A binder for this site on the PadR-type transcription regulator N-terminal domain protein from Eubacteriales had to suit a mixed surface. Exposed tyrosine, leucine and alanine offered nonpolar packing, but they lay among small hydroxyl groups, an arginine, and loops carrying lysine and glutamine. The problem was to cover the former without leaving the latter short of polar partners. The structures and binding effects described here all came from computation, and none was measured.

Target sequence: MKGKPGRHVPAFVLLELAESSNYGLGILNGLKSKMPHCLFDTAGVYRALSALESDGLITASIPDPTHQQKKLYEISDLGREALKEYHEDIQMRYENLSFFLETYSRLEVAHDN

Starting binder, an 88-residue miniprotein: MTLREIASELESEDEIGAMFLTVMNFARANNVEYDEDLLDFPGGSMREQLLQVMEAYYDVVKGNPDLLRKFLEAIEETLRQAQAERAQ

Predicted starting complex, target first:
């Protein structure tokens, strides 16, 4: 069974923007450089940016009038509230994954013994 | 121009990102989705990933002339704007 990567892409985008405002390319490159196993693709990040802006969770501006297509994103107050909800969801998922890894590790030790 | 030719005309990752936004904004505004399993982990450069996504959306909209026109117009306008900004 293959997990859908898009469920948490918006959470990581919001996390980046809570740290500092940035451009879409900067968010993508920042996540790829910081996450040890980043499986987010470019489409997922830009899809998340489109959805987050449409929902009012981030805002966009054009700080360089000679590059009208280069949007600078900033997290909104609603975005900060959404990030808290993502944090709770991700915490629960982390606990489940930790259970899996711990159980698997015990099975490997039992098998080898 | 074909989608491959349009993707090849973009000169920077910033321009490719702007085109990604154009495509995603079109999809959201028109409630268009493609089968993500067809493109799961496509790999390659940003340009190659953009082309795969554009072709996926093209396949979804090609049977609806009004959506196809909107899709192609949005993509061509984004390319023209990128070209115009290089001339500044």

In the starting model, the binder's second helix laid F20, L21 and M24 against target Y46 and its neighbours, while its fourth helix ran beside the target's H67–K70 loop. A script chose the replacements, all in the binder, and each trial was built on and compared with the incumbent, the best design up to that point.

F20E was predicted to weaken binding severely. Binder F20 had packed against target T42, A43 and Y46, and with glutamate there the complex could no longer be modelled with confidence. Exchanging a broad ring for a charge that is costly to bury probably removed a central support. The starting design remained the incumbent.

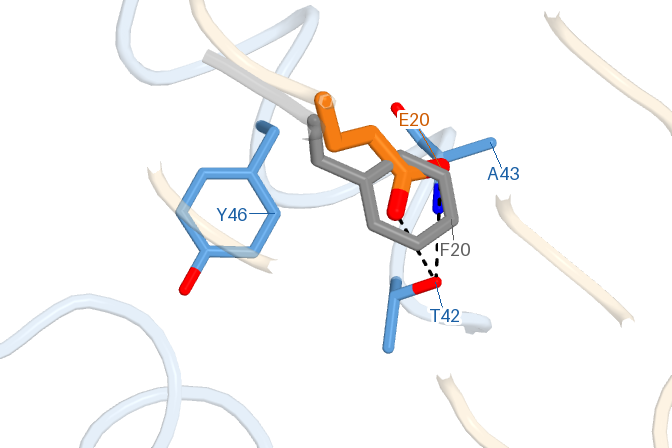
Binder F20E is shown beside target T42, A43 and Y46, with the old side chain gray, the new one orange and target residues blue, as in all close-ups. Here and below, any dashes link polar atoms that lie close in one sampled model; only those that persist from model to model count as bonds in the text.

The M24Y variant was predicted to bind the target better and became the incumbent. Methionine had touched target A43, Y46 and R47, and tyrosine kept the latter two. A flat ring may suit these aromatic and guanidinium neighbours better than a flexible chain does. Nearby, binder L21 reached target S50 and binder Q49 gained a hydrogen bond to the target A43 backbone, although binder Y34 lost its bond to target R47.

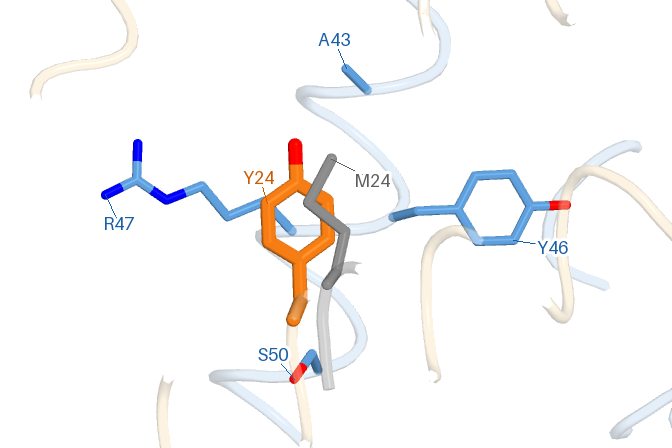
Binder M24Y is shown with target A43, Y46, R47 and S50.

Spread across the binder, R28K+D37F+A82P was computed to weaken binding greatly and was dropped. Binder position 28 moved from target A51 to S54 and a salt bridge with D55, while positions 37 and 82 lost their faint contacts. The binder also lost D14's salt bridge to target K70 and E85's hold on target Q68. Proline may have distorted the fourth helix, but its effect was not isolated.

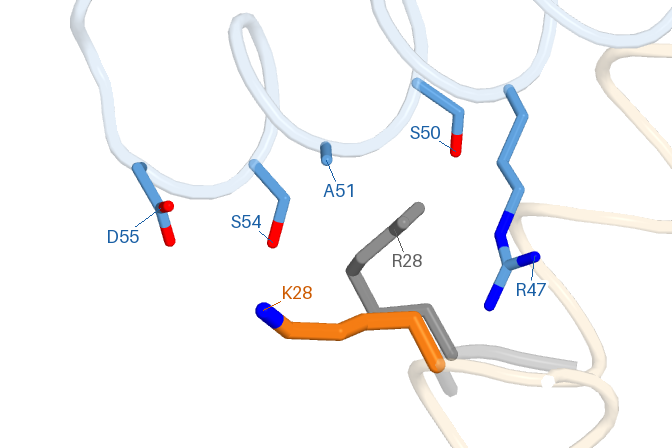
Binder R28K is shown with target R47, S50, A51, S54 and D55.

With Y24L, predicted binding deteriorated sharply versus the incumbent, so tyrosine stayed. Leucine still touched target Y46 and R47, but the contacts from binder L21 to target S50 and from binder Q49 to the target A43 backbone disappeared. Nonpolar character alone seemed insufficient here, perhaps because a short, branched chain fitted the surface poorly.

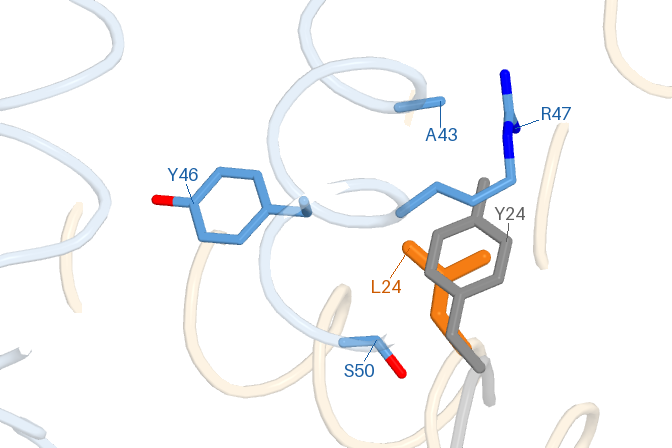
Binder Y24L is shown with target A43, Y46, R47 and S50.

D14E+L68A+A82S improved predicted binding, and all three replacements were carried forward. Binder position 14 kept its salt bridge to target K70, and position 68 had no stable target contact before or after. Serine 82 formed a hydrogen bond to target Q69, which alanine had only grazed, and binder E85 gained packing there too. The new hydroxyl was a plausible contributor, but the gain belonged to the set.

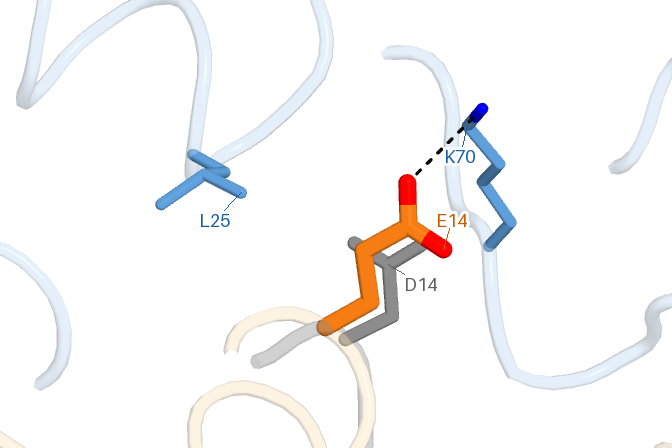
Binder D14E is shown with target L25 and K70.

The F20M+Y24F+T78S variant was expected to bind the target worse and was set aside. Binder M20 retained target A43 and Y46 but lost T42. Binder F24 kept target Y46 and R47 and added A43, while binder S78 added a hydrogen bond to target Q69. Binder D37 lost its salt bridge to target K4. Thinner packing at position 20 or the missing hydroxyl at 24 could have outweighed the additions.

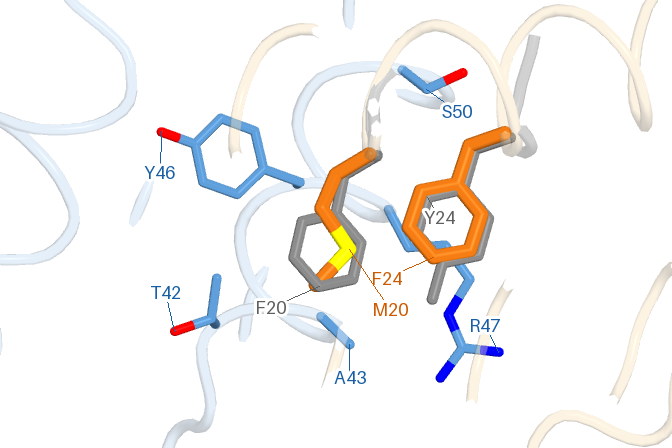
Binder Y24F and F20M are shown with target T42, A43, Y46, R47 and S50.

At three acidic positions in the binder, E14D+E36L+D37N left predicted binding about as it was, and the incumbent stood. Aspartate 14 still paired with target K70. Binder L36 packed on target R47 without the former salt bridge, and binder N37 swapped a salt bridge with target K4 for a hydrogen bond through backbone. Those lost ion pairs appeared dispensable, though new contacts around target A43 and S50 may have compensated.

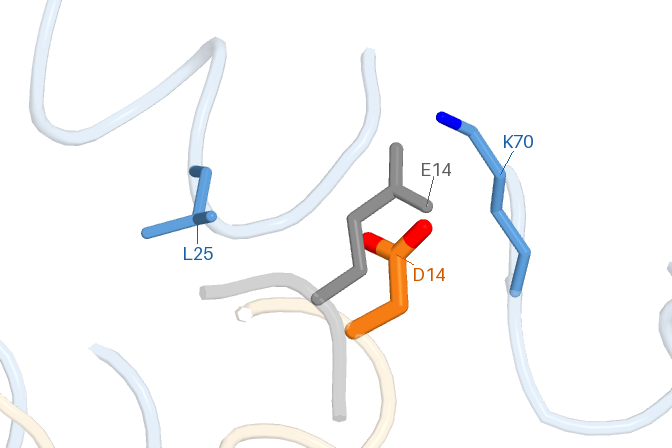
Binder E14D is shown with target L25 and K70.

Y24W brought a steep deterioration in modelled binding versus the incumbent and was rejected. Tryptophan kept target Y46 and R47 and extended to S50, but binder Q49 lost its hydrogen bond to the target T42 backbone, and binder D37 its packing on target K4. The larger ring may have nudged the partners out of register. With leucine also faring badly, this position seemed to select for a particular size and shape.

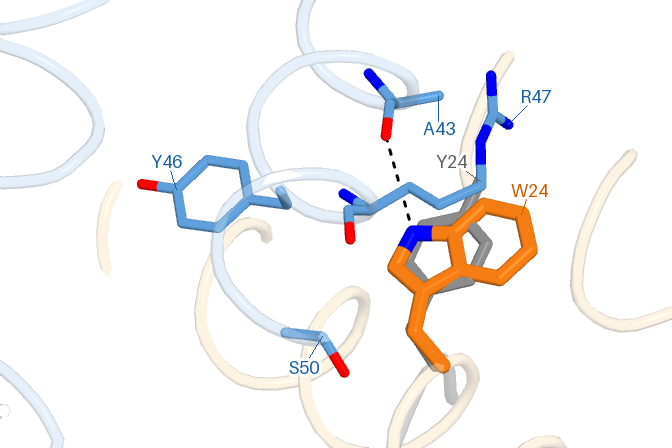
Binder Y24W is shown with target A43, Y46, R47 and S50.

N25D had no appreciable effect on predicted binding and was not adopted. Both asparagine and aspartate formed a hydrogen bond to target S50. A serine hydroxyl can donate to either an amide oxygen or a carboxylate, which probably explained the tolerance.

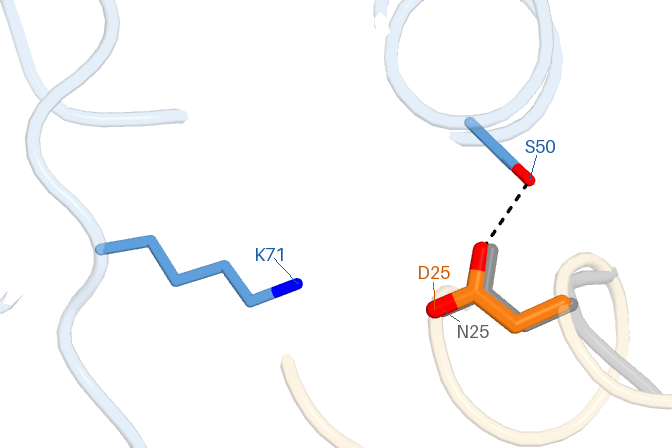
Binder N25D is shown with target S50 and K71.

The L21E+N25D+Q49H variant was predicted to bind worse and was discarded. Binder E21 stayed on target Y46 and added a hydrogen bond to Y73. Binder D25 now paired with target K71 but also lay near the like charge of E53. Binder H49 packed on target D41 and A43 in place of glutamine's bonds to the T42 and A43 backbone, and binder E14 lost its salt bridge to target K70. Since N25D alone had been neutral, suspicion fell on the other replacements or on the combination.

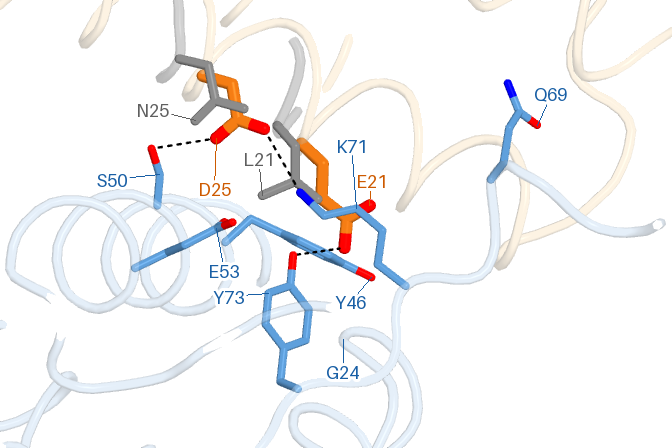
Binder L21E and N25D are shown with target G24, Y46, S50, E53, Q69, K71 and Y73.

In the binder's second helix and the following loop, G17D+R28N+F41Y weakened computed binding drastically and was not kept. Binder G17 had hardly touched target Y46, whereas aspartate pressed against it and formed hydrogen bonds to it and to the target L25 backbone. Binder N28 kept a bond to target S50 but lost A51, and binder Y41 only brushed target D41 and A43. Crowding a charge into the space left by glycine may have cost more than its bonds repaid, although the trial could not separate the causes.

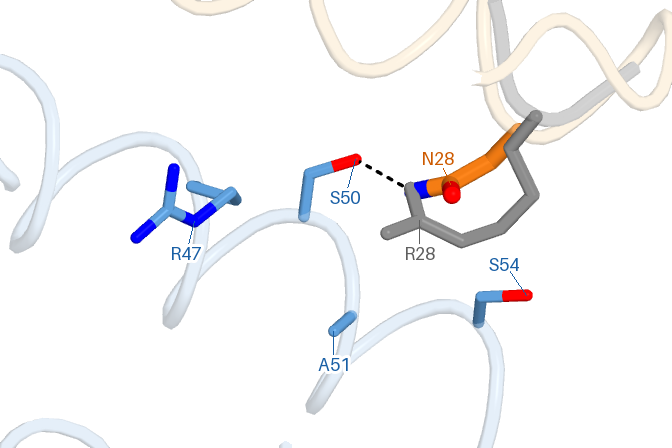
Binder R28N is shown with target R47, S50, A51 and S54.

Under Q81I, predicted binding held steady versus the incumbent, which was retained. Isoleucine packed on target Q69 as glutamine had, suggesting that the amide mattered little. Binder E85 lost its contacts with target Q69 at no evident net cost.

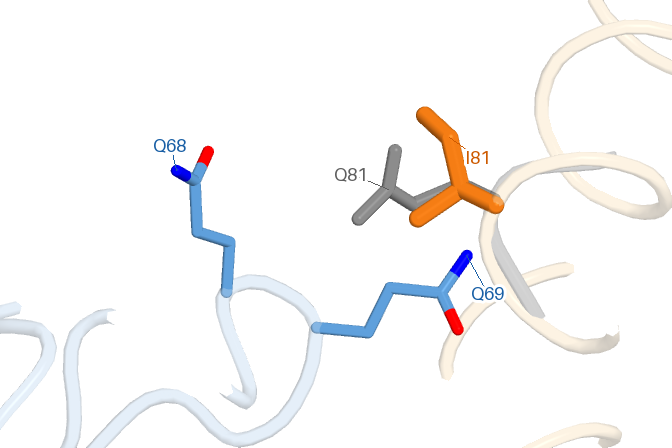
Binder Q81I is shown with target Q68 and Q69.

E13A+E14M+E85R was predicted to weaken binding by a wide margin and was dropped. Binder A13 still touched target L25, but binder M14 could only pack on target K70, without a salt bridge. Binder R85 kept target H67 while losing the hydrogen bonds to the Q68 and Q69 backbone, and binder D37 let go of target K4. Removing three acids and adding a base probably suited this lysine-bearing surface poorly.

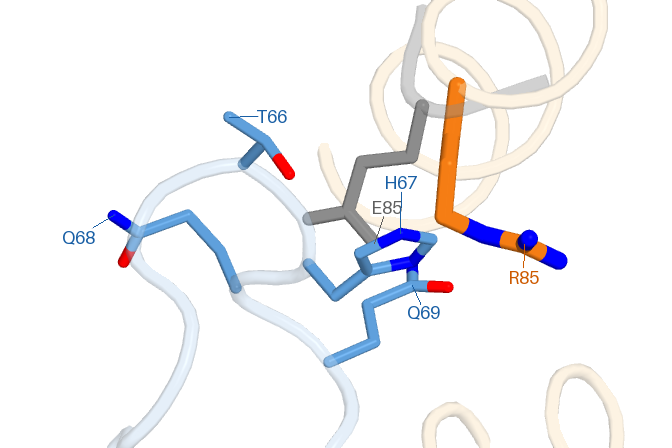
Binder E85R is shown with target T66, H67, Q68 and Q69.

The I75V variant showed neither gain nor loss in modelled binding and was passed over. Neither residue made a lasting contact with the target, and the binder's fourth helix apparently tolerated the smaller side chain.

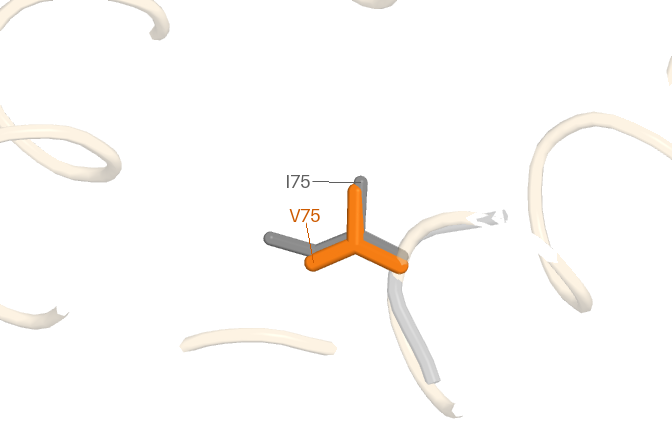
Binder I75V is shown alone, with no target residue near enough to draw.

In a binder loop, D37E left expected binding essentially as it was, so aspartate stayed. Packing and a salt bridge with target K4 gave way to a hydrogen bond through backbone. This added to the evidence that the ion pair contributed little.

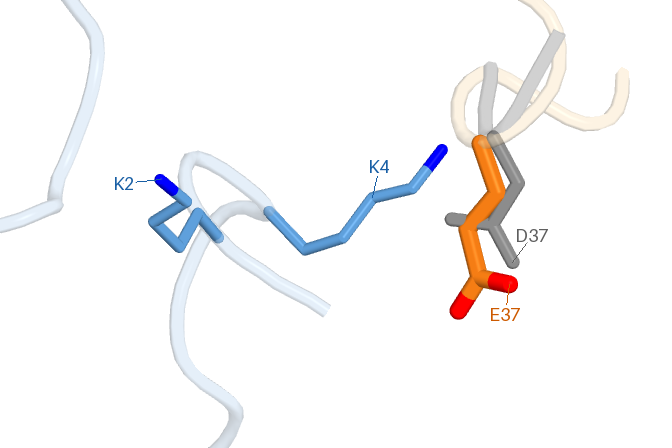
Binder D37E is shown with target K2 and K4.

With A7V, computed binding stayed level with the incumbent, and the replacement was not taken up. The position lay in the binder's first helix, where neither alanine nor valine had any regular contact with the target.

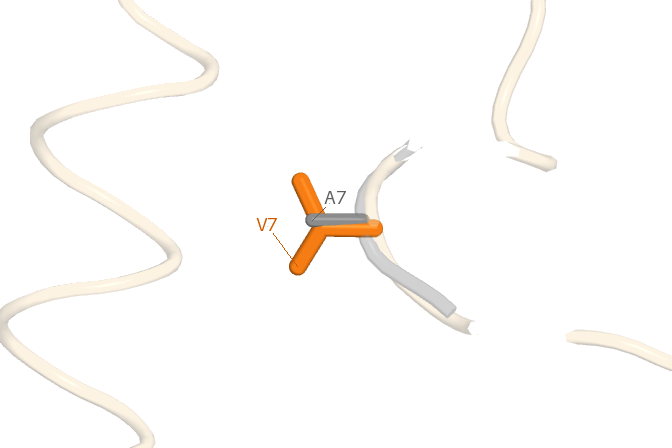
Binder A7V is shown without target residues, as none lay close enough.

E14Q+E36N+E85S weakened predicted binding substantially and was rejected. Binder Q14 and N36 still packed on target K70 and R47, respectively, but without salt bridges. Binder S85 merely skimmed target Q68, and binder T78 and Q81 lost their hold on target Q69. An earlier variant had tolerated losing the acid at 36, so positions 14 and 85, both altered in another large loss, were the likelier causes.

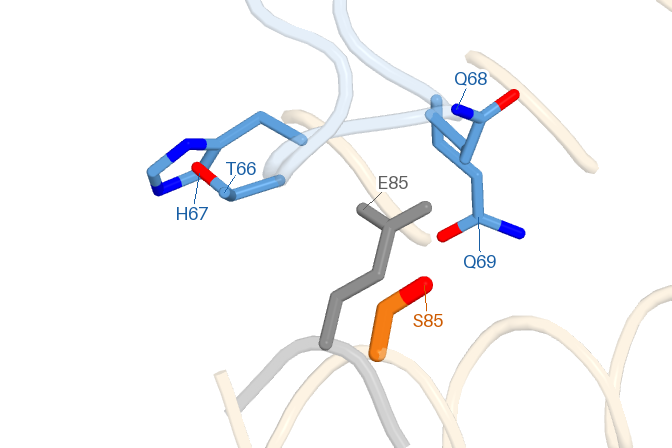
Binder E85S is shown with target T66, H67, Q68 and Q69.

The E14D+F41P+M46Y variant was computed to bind the target worse and went no further. Binder D14 preserved the salt bridge to target K70, and the new tyrosine at binder position 46 packed on target L25 and T42 as methionine had. Binder P41 left target D41 and A43 for G3, and binder Q49 lost its bond to the target A43 backbone. A reshaped loop or the bulkier ring could have been responsible.

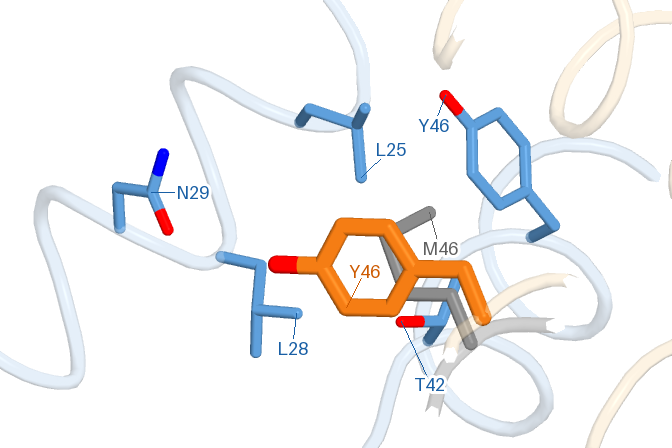
Binder M46Y is shown with target L25, L28, N29, T42 and Y46.

At that same loop position in the binder, F41R left predicted binding much as it was, and the incumbent stood. Arginine gave up phenylalanine's packing on target D41 and A43, while binder Q49 picked up target D41 and binder R28 reached target S54. The ring thus seemed expendable, and its lost contacts alone were unlikely to explain the earlier setbacks involving this position.

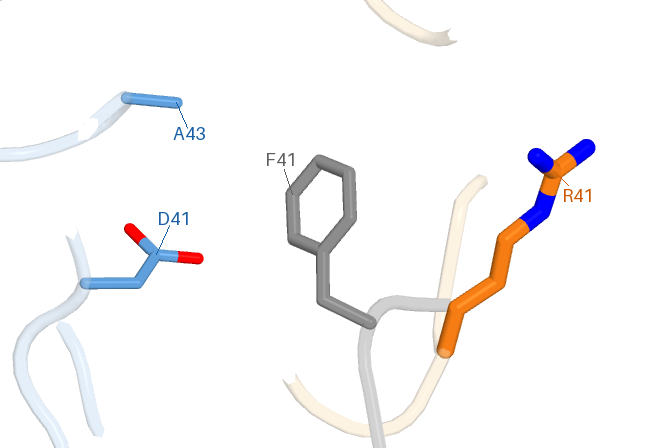
Binder F41R is shown with target D41 and A43.

The best design overall carried D14E+M24Y+L68A+A82S. It was predicted to bind far better than the start, and its interface was modelled with confidence.

Final binder sequence: MTLREIASELESEEEIGAMFLTVYNFARANNVEYDEDLLDFPGGSMREQLLQVMEAYYDVVKGNPDLARKFLEAIEETLRQSQAERAQ

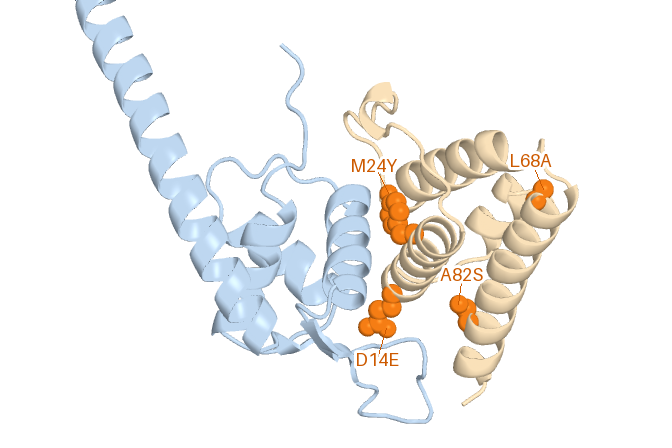
The whole final complex is shown with the target pale blue, the binder pale orange and the side chains that differ from the start as orange spheres.

For this target, the predictions favored a closely fitted aromatic centre: binder F20 over target T42, A43 and Y46, and binder Y24 against target Y46 and R47. These positions had the clearest evidence. Glutamate at 20 and leucine or tryptophan at 24 were each very costly on their own, and tyrosine outperformed methionine at 24. Around this centre, the favored design kept G17, L21, R28, M46 and Q49 in the binder, with Q49 bonding to the target backbone, although these were varied only in combinations.

Toward the target's H67–K70 loop, the predictions favored an acid at binder position 14 to pair with target K70, a serine at 82 to bond with target Q69, and a glutamate at 85 to reach the loop's backbone, again on evidence from grouped replacements. Binder positions 7, 25, 37, 41, 75 and 81 each tolerated the single replacement tried there. The models argued against burying charge near target Y46, removing the acids at 14 and 85 together and, less certainly, putting proline in the fourth helix or the loop at 41. Extra contacts were no guarantee of better predicted binding, as several variants gained them and still fared worse.